# Mutations in a minibinder against a LytR/AlgR-like response regulator

The target was a Bacillota protein, or possibly one domain of it, similar to response regulators of the LytR/AlgR family.

Target sequence: MKVKLICSNTYQLLLKDFLESRDFQISEQAEFSLVEKGEEIPKDGISIVFNSHKIDQLISFLENKLLNEKPREEKSMQDHLIGQLDENYEIVNYKDIILFEAQNSIIYARANNKKYRVKEKLYQLEEELAAEGFVRINKSEIVNILHIKEIVPWFNGRLLLKLDNKREVEVSRSYAGDFKDFLGL

Starting binder sequence: MIRRYFLDFSRFRGGFAGGIFRLVRRLRALDPDVTEYDVIVPESSPLRGLLLRVIFHSPRSVVIFIEDRR

Co-folded model of the target and the binder:
Amino acid sequence: MKVKLICSNTYQLLLKDFLESRDFQISEQAEFSLVEKGEEIPKDGISIVFNSHKIDQLISFLENKLLNEKPREEKSMQDHLIGQLDENYEIVNYKDIILFEAQNSIIYARANNKKYRVKEKLYQLEEELAAEGFVRINKSEIVNILHIKEIVPWFNGRLLLKLDNKREVEVSRSYAGDFKDFLGL
Amino acid sequence: MIRRYFLDFSRFRGGFAGGIFRLVRRLRALDPDVTEYDVIVPESSPLRGLLLRVIFHSPRSVVIFIEDRR
């Protein structure tokens, strides 16, 4: 993960060693900046301001996410997942997946006129497959934008999506903003 | 006006950057006129005892202060 570090010379070496030991990459072109309180805050992006007198708070904040995170770069280079159909497993290409849906705590992928069970959770799929064109549209569904035929404005800031498999799914109000931003609308 | 938001960590599993981005987008969607949130970390979290003060300076700029919860 790339991060910009803005701190006094006093803490530069300590924080650099810590961040690099935790698979952060220090970069001037990062989305996130870690900024020591009192330093100049960048005008754009997300800046996380920490107090150097309470550096343990920053470490705890960063380590909590690091301890739960697996390397994603190798997985993000994949173009498929493994889906389960009855007792069998199949390789399912991302481009063929129309949507993911949660039903009774089980996650399914709809592809190739079939409904595959997948081991991943919706939050994992949302994070991992955003670069592949998958966007979460409500609490139970993630859609592949390549399979959207039509986007119809609907009641109360919601959207109705008409998909390639003739299914219609709702973009709920709380997800509509993110959905539009994802598509550049 | 400062608005309180109670963090649900179940929505931020998977990655640090993704979790922060999702929090920021959620807060912007709640009320675009609110520019400052006190994000309350639940007691069940390993981050308990922290307060995240989120300040939106512009559509492209957000600052998150890591503070002690009092």

All structures and effects on binding were computed, not measured.

1. With A17→G and R60→N, predicted affinity was about unchanged, and the starting design remained the baseline. In the binder's helix, A17 had rested against target M1 and F32. Glycine gave up these contacts, and the pose shifted, separating binder I20 from target F32 and I46. Binder loop position 60 kept its hydrogen bond to target G45, a main-chain interaction that needs no particular side chain.

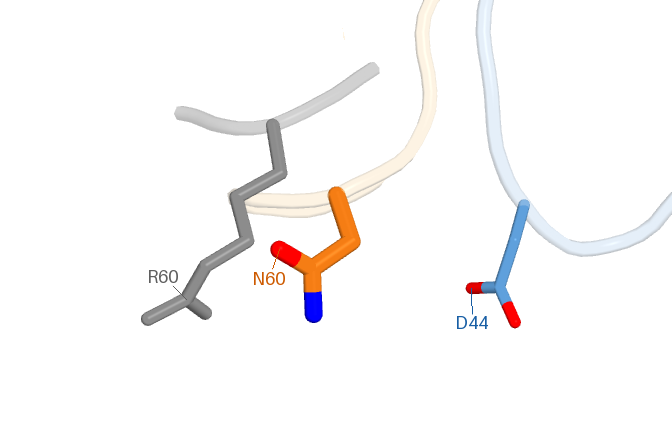
R60→N near target D44, with the old side chain in gray, the new one in orange and the target in blue. In every panel, a dashed line is a polar contact in that particular model; a bond that most other predictions lack is treated as absent in the text.

2. G14→K with A17→L gave a large predicted loss. Binder loop residue G14 had only grazed target E69, while binder A17 lay against target M1 and F32. The variant could not be placed reliably. Leucine may have crowded the helix contact, or the loop may have needed glycine's flexibility.

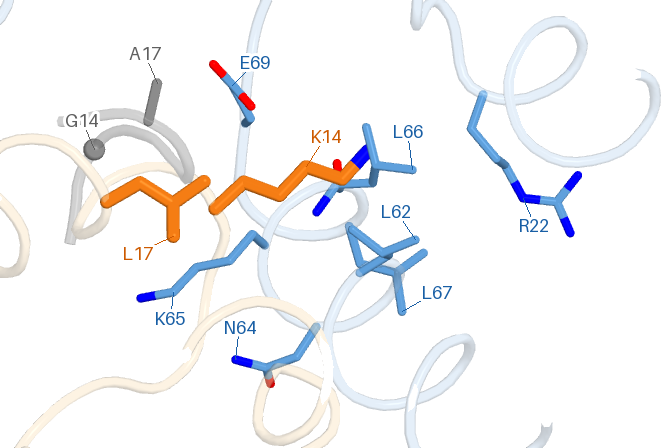
G14→K and A17→L laid onto the baseline pose, with target residues including L62, L67 and E69.

3. The I64→N variant scored far below the baseline. Binder I64 belonged to the fourth strand, which paired with a target strand through backbone hydrogen bonds to S47 and V49. Asparagine could in principle keep those bonds, yet no dependable complex emerged. Its polarity and weaker preference for strands probably undermined the pairing.

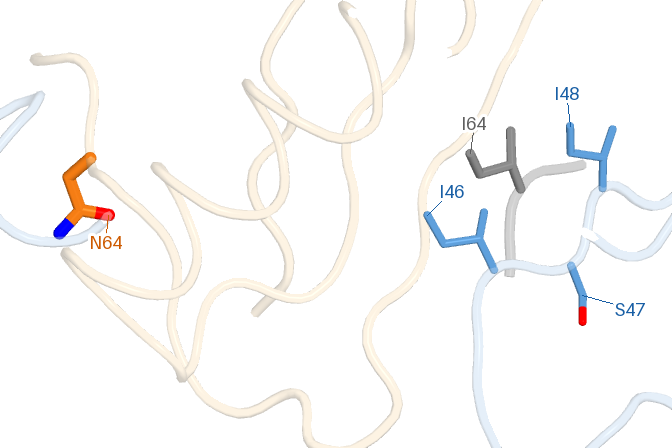
I64→N laid onto the baseline pose beside target I46, S47 and I48.

4. The predicted effect of F9→W and R60→Y was neutral, and neither was kept. Binder loop residue F9 had made no lasting contact, and tryptophan merely brushed target K65. Tyrosine preserved the backbone bond to target G45, as asparagine had.

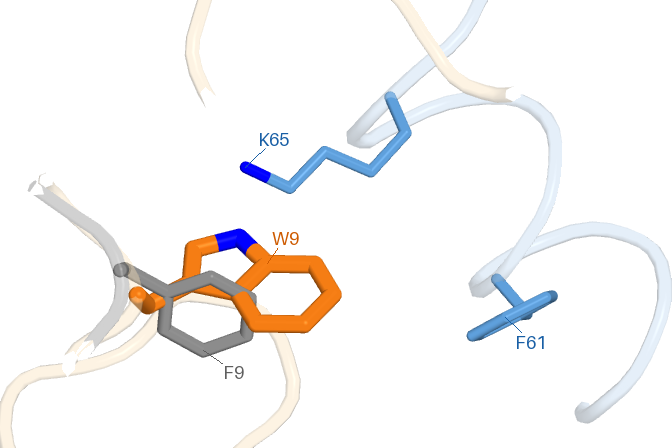
F9→W near target F61 and K65, with the old binder laid onto the new pose.

5. V41→F and I66→L raised predicted affinity, giving a new baseline. On the binder's fourth strand, L66 kept isoleucine's packing against target I48 and F61 and its backbone bond to target V49, and also reached target L58. Leucine branches farther from the backbone, which may have suited this hydrophobic recess. The pose shifted, bringing binder L50 against target F61 and binder R60 into a salt bridge with target D44. Binder loop position 41 had no persistent target contact before or after, though an indirect contribution remained possible.

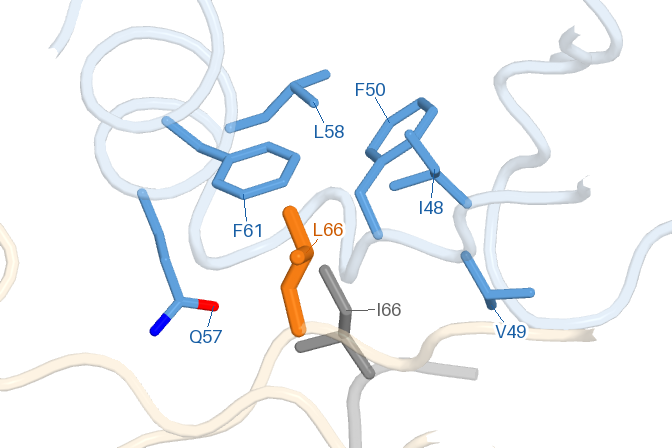
I66→L among target I48, V49, F50, Q57, L58 and F61.

6. F21→R produced a predicted gain and was carried forward. From the binder's helix, phenylalanine had only skimmed target F32 and I46. Arginine lay against target F32, formed salt bridges with target E31, D178 and D181, and hydrogen-bonded to the backbone of target G177. Its long, positively charged side chain apparently matched an acidic patch that the aromatic ring could not use. As the pose adjusted, binder R25 also met target Y175.

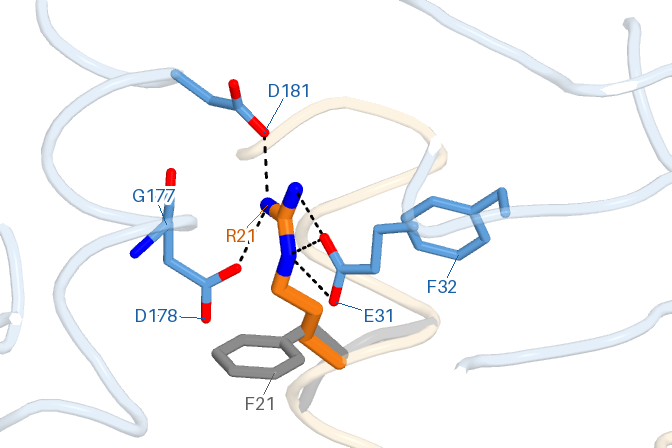
F21→R with target E31, F32, G177, D178 and D181, the old binder laid onto the new pose.

7. After R26→N and V62→H, predicted affinity was much lower. Binder helix residue R26 had formed a salt bridge with target E127, while binder strand residue V62 had paired with target G45 and S47 and leaned on target I46. No trustworthy pose was obtained. Loss of the charge, disruption of the strand by a larger and more polar residue, or both could have been responsible.

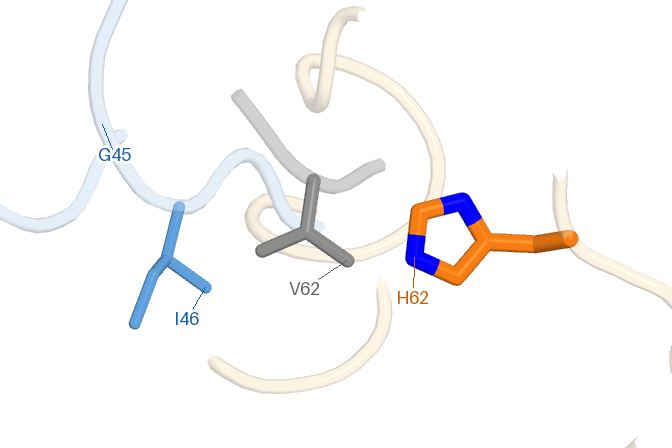
V62→H laid onto the baseline pose next to target G45 and I46.

8. F65→V and L66→N had a strongly negative predicted effect. In the binder's pairing strand, F65 had covered target V49, and L66 had nestled among target I48, L58 and F61. The variant's placement was uncertain, but burying an amide among those nonpolar residues would probably be costly. The smaller valine may have added to the loss.

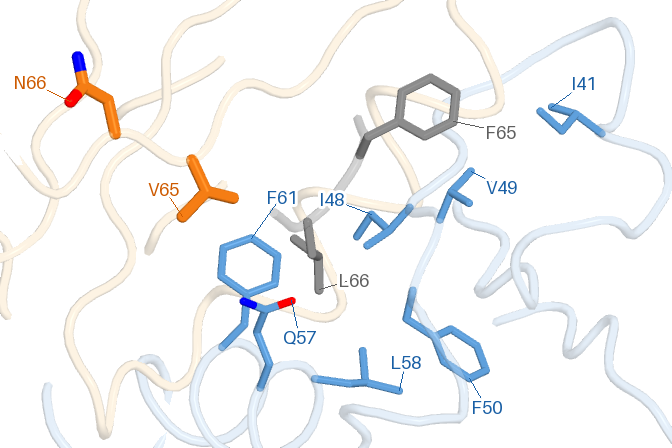
L66→N and F65→V laid onto the baseline pose, with target residues including I48, V49, L58 and F61.

9. With R21→T and L66→W, the modelled interface deteriorated sharply. Threonine, short and uncharged, lost the salt bridges to target E31, D178 and D181. Tryptophan touched target I48, V49, F50 and L58, but lacked leucine's contact with target F61 and its backbone bond to target V49. The pose moved, suggesting that the ring was too bulky, although the two mutations' effects could not be separated.

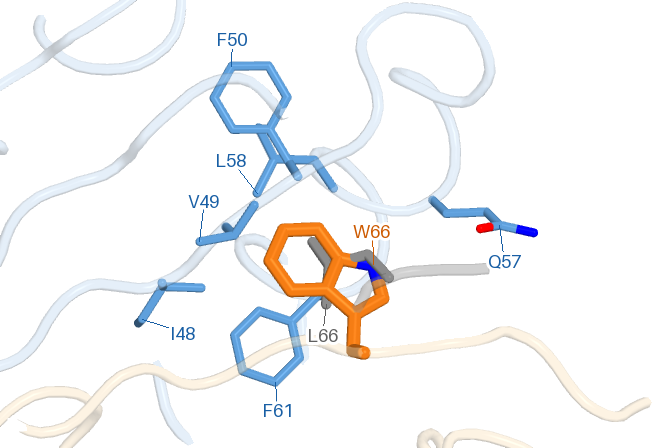
L66→W among target I48, V49, F50, Q57, L58 and F61.

10. The variant carrying A17→R and F65→I scored below the baseline. Arginine gained a salt bridge to target E31 but lost alanine's contact with target M1, and binder R21 came away from target F32. Isoleucine still covered target V49. The added arginine may have intruded on a site already served by binder R21, though the strand mutation could also have mattered.

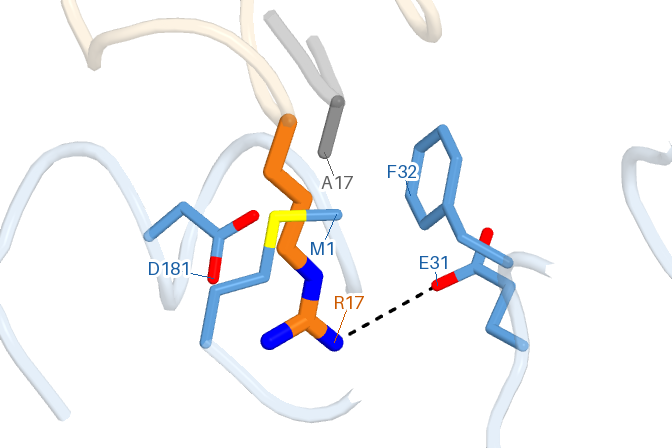
A17→R with target M1, E31, F32 and D181.

11. G19→F and H57→R improved the modelled interface, and both entered the baseline. Neither original residue had held a steady target contact. Binder F19 now reached from the helix to target L67, while binder R57, on the third strand, lay along target I41 and hydrogen-bonded to the backbone of target P42. Either addition could explain the gain, and replacing glycine may also have steadied the helix.

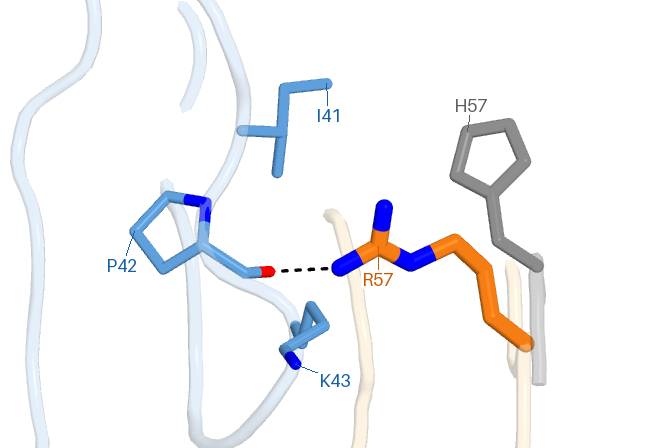
H57→R beside target I41, P42 and K43.

12. F16→V with R60→E scored about level with the baseline, which was retained. In the binder's helix, valine still touched target M1, F24, F61 and L62, but no longer I48 or L67. Glutamate kept the backbone bond to target G45 and lost the salt bridge to target D44, while removing a like-charge approach to target R173. These electrostatic changes may have offset each other, but the contacts did not explain why the reduced packing was tolerated.

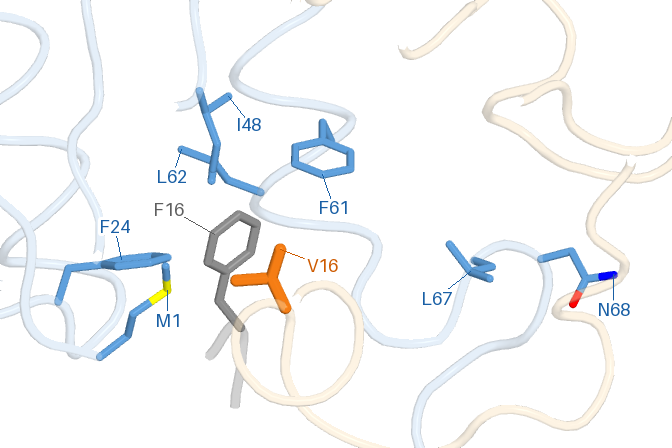
F16→V with target residues including M1, F24, I48, F61, L62 and L67.

13. R13→P left predicted affinity essentially the same and was not adopted. This binder loop arginine had made only glancing contact with target P71 and R72. Proline settled against target F182, and binder R11 met target K70, so the loop seemed able to exchange peripheral contacts with little consequence.

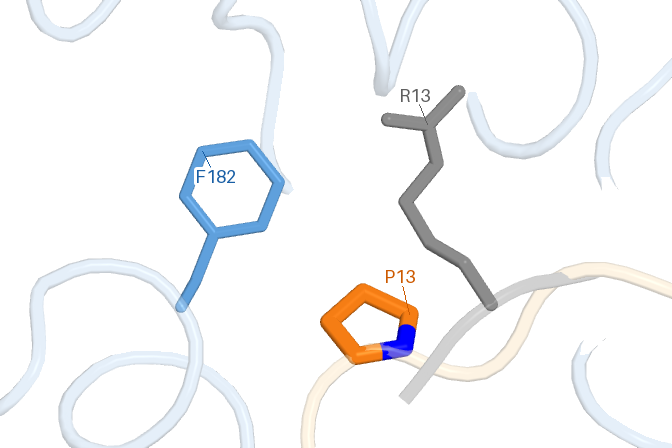
R13→P near target F182, with the old binder laid onto the new pose.

14. A17→I and L52→M brought a predicted loss. Isoleucine kept alanine's contacts with target M1 and F32 and added target F24, but neighboring binder F16 lost target M1. Methionine, on the binder's third strand, touched target F61 as leucine had. Crowding at binder position 17 would fit the glycine, leucine and arginine variants too, although each carried a second mutation.

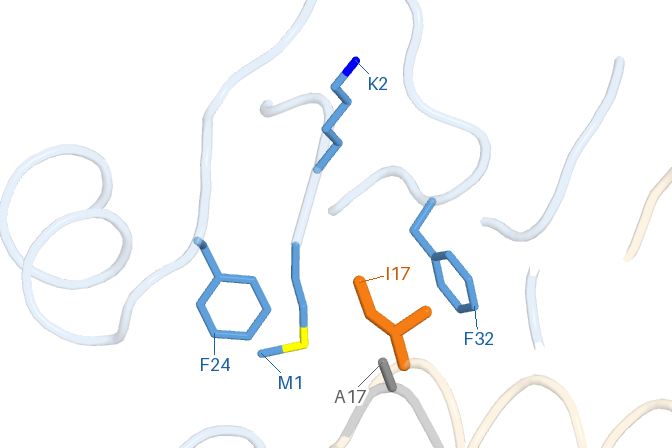
A17→I among target M1, K2, F24 and F32.

15. For L50→F, the predicted effect was negative. Leucine on the binder's third strand had rested on target helix residues Q57 and F61. Phenylalanine also reached target S60, but binder L47 lost its own contact there. The larger ring appeared to compete with a neighbor for the same surface.

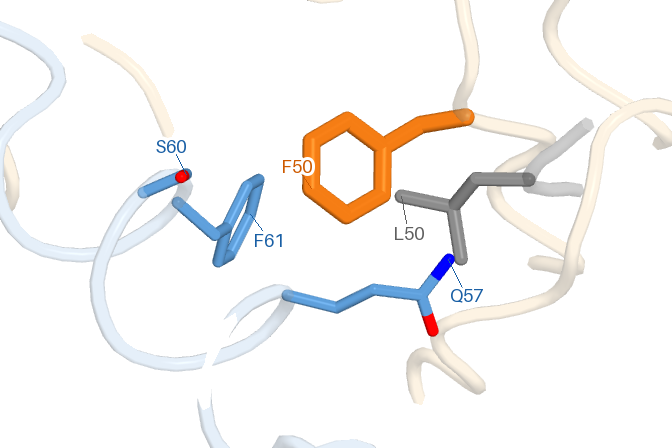
L50→F against target Q57, S60 and F61.

16. Predicted affinity was lower with R13→E and L66→V. Glutamate in the binder's loop found no stable partner. Valine retained the backbone bond to target V49 and contact with target F61, but fell short of target I48 and L58. The pose shifted, and binder F16 lost target F24 and L67. Since binder position 13 had tolerated proline, underfilling at 66 seemed the likelier cause, though the charge reversal could not be excluded.

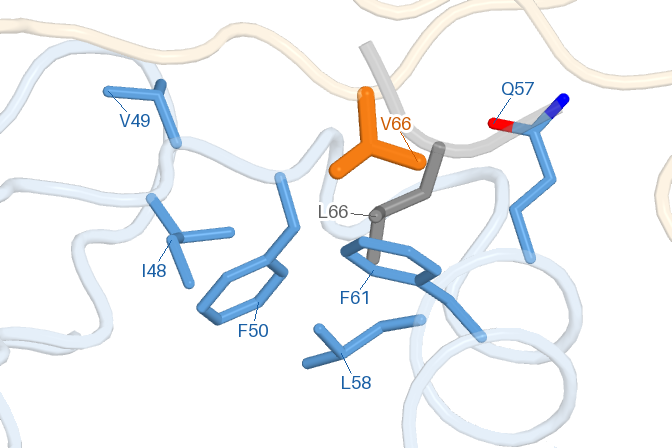
L66→V among target I48, V49, F50, Q57, L58 and F61.

The best design overall was variant 11, which combined G19→F, F21→R, V41→F, H57→R and I66→L. It scored far above the start, and its interface was predicted with confidence.

Final binder sequence: MIRRYFLDFSRFRGGFAGFIRRLVRRLRALDPDVTEYDVIFPESSPLRGLLLRVIFRSPRSVVIFLEDRR

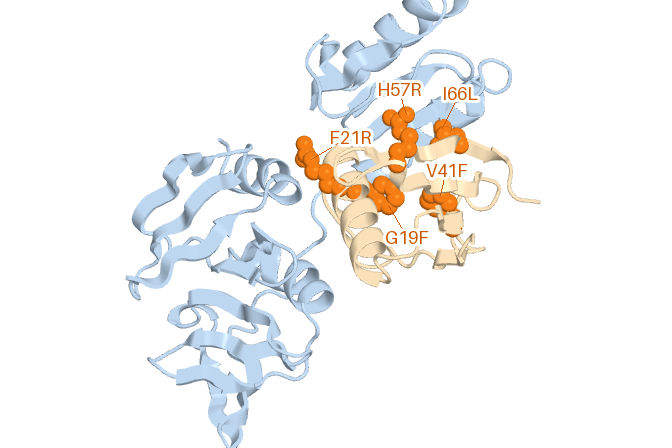
The final complex, with the target in pale blue, the binder in pale orange and the side chains that differ from the start as orange spheres.

The predictions favored a binder strand, at positions 62 to 66, that paired with target G45, S47 and V49 and carried hydrophobic side chains. Designs with leucine at binder position 66, reaching target I48, L58 and F61, fared best. Nonpolar binder residues at 16, 20, 47, 50 and 52 surrounded target F61, and a small residue at binder position 17 appeared to suit target M1 and F32.

Beside this core, the predictions favored arginine at binder position 21, facing target E31, D178 and D181, and the pair of binder F19 and R57, reaching target L67 and I41 respectively. Binder loop positions 9, 13 and 60 tolerated some change. The predictions disfavored asparagine at binder position 64 and phenylalanine at 50. Less certainly, because these mutations came in pairs, they also disfavored polar residues at binder positions 62 and 66, tryptophan or valine at 66, and bulky side chains at 17.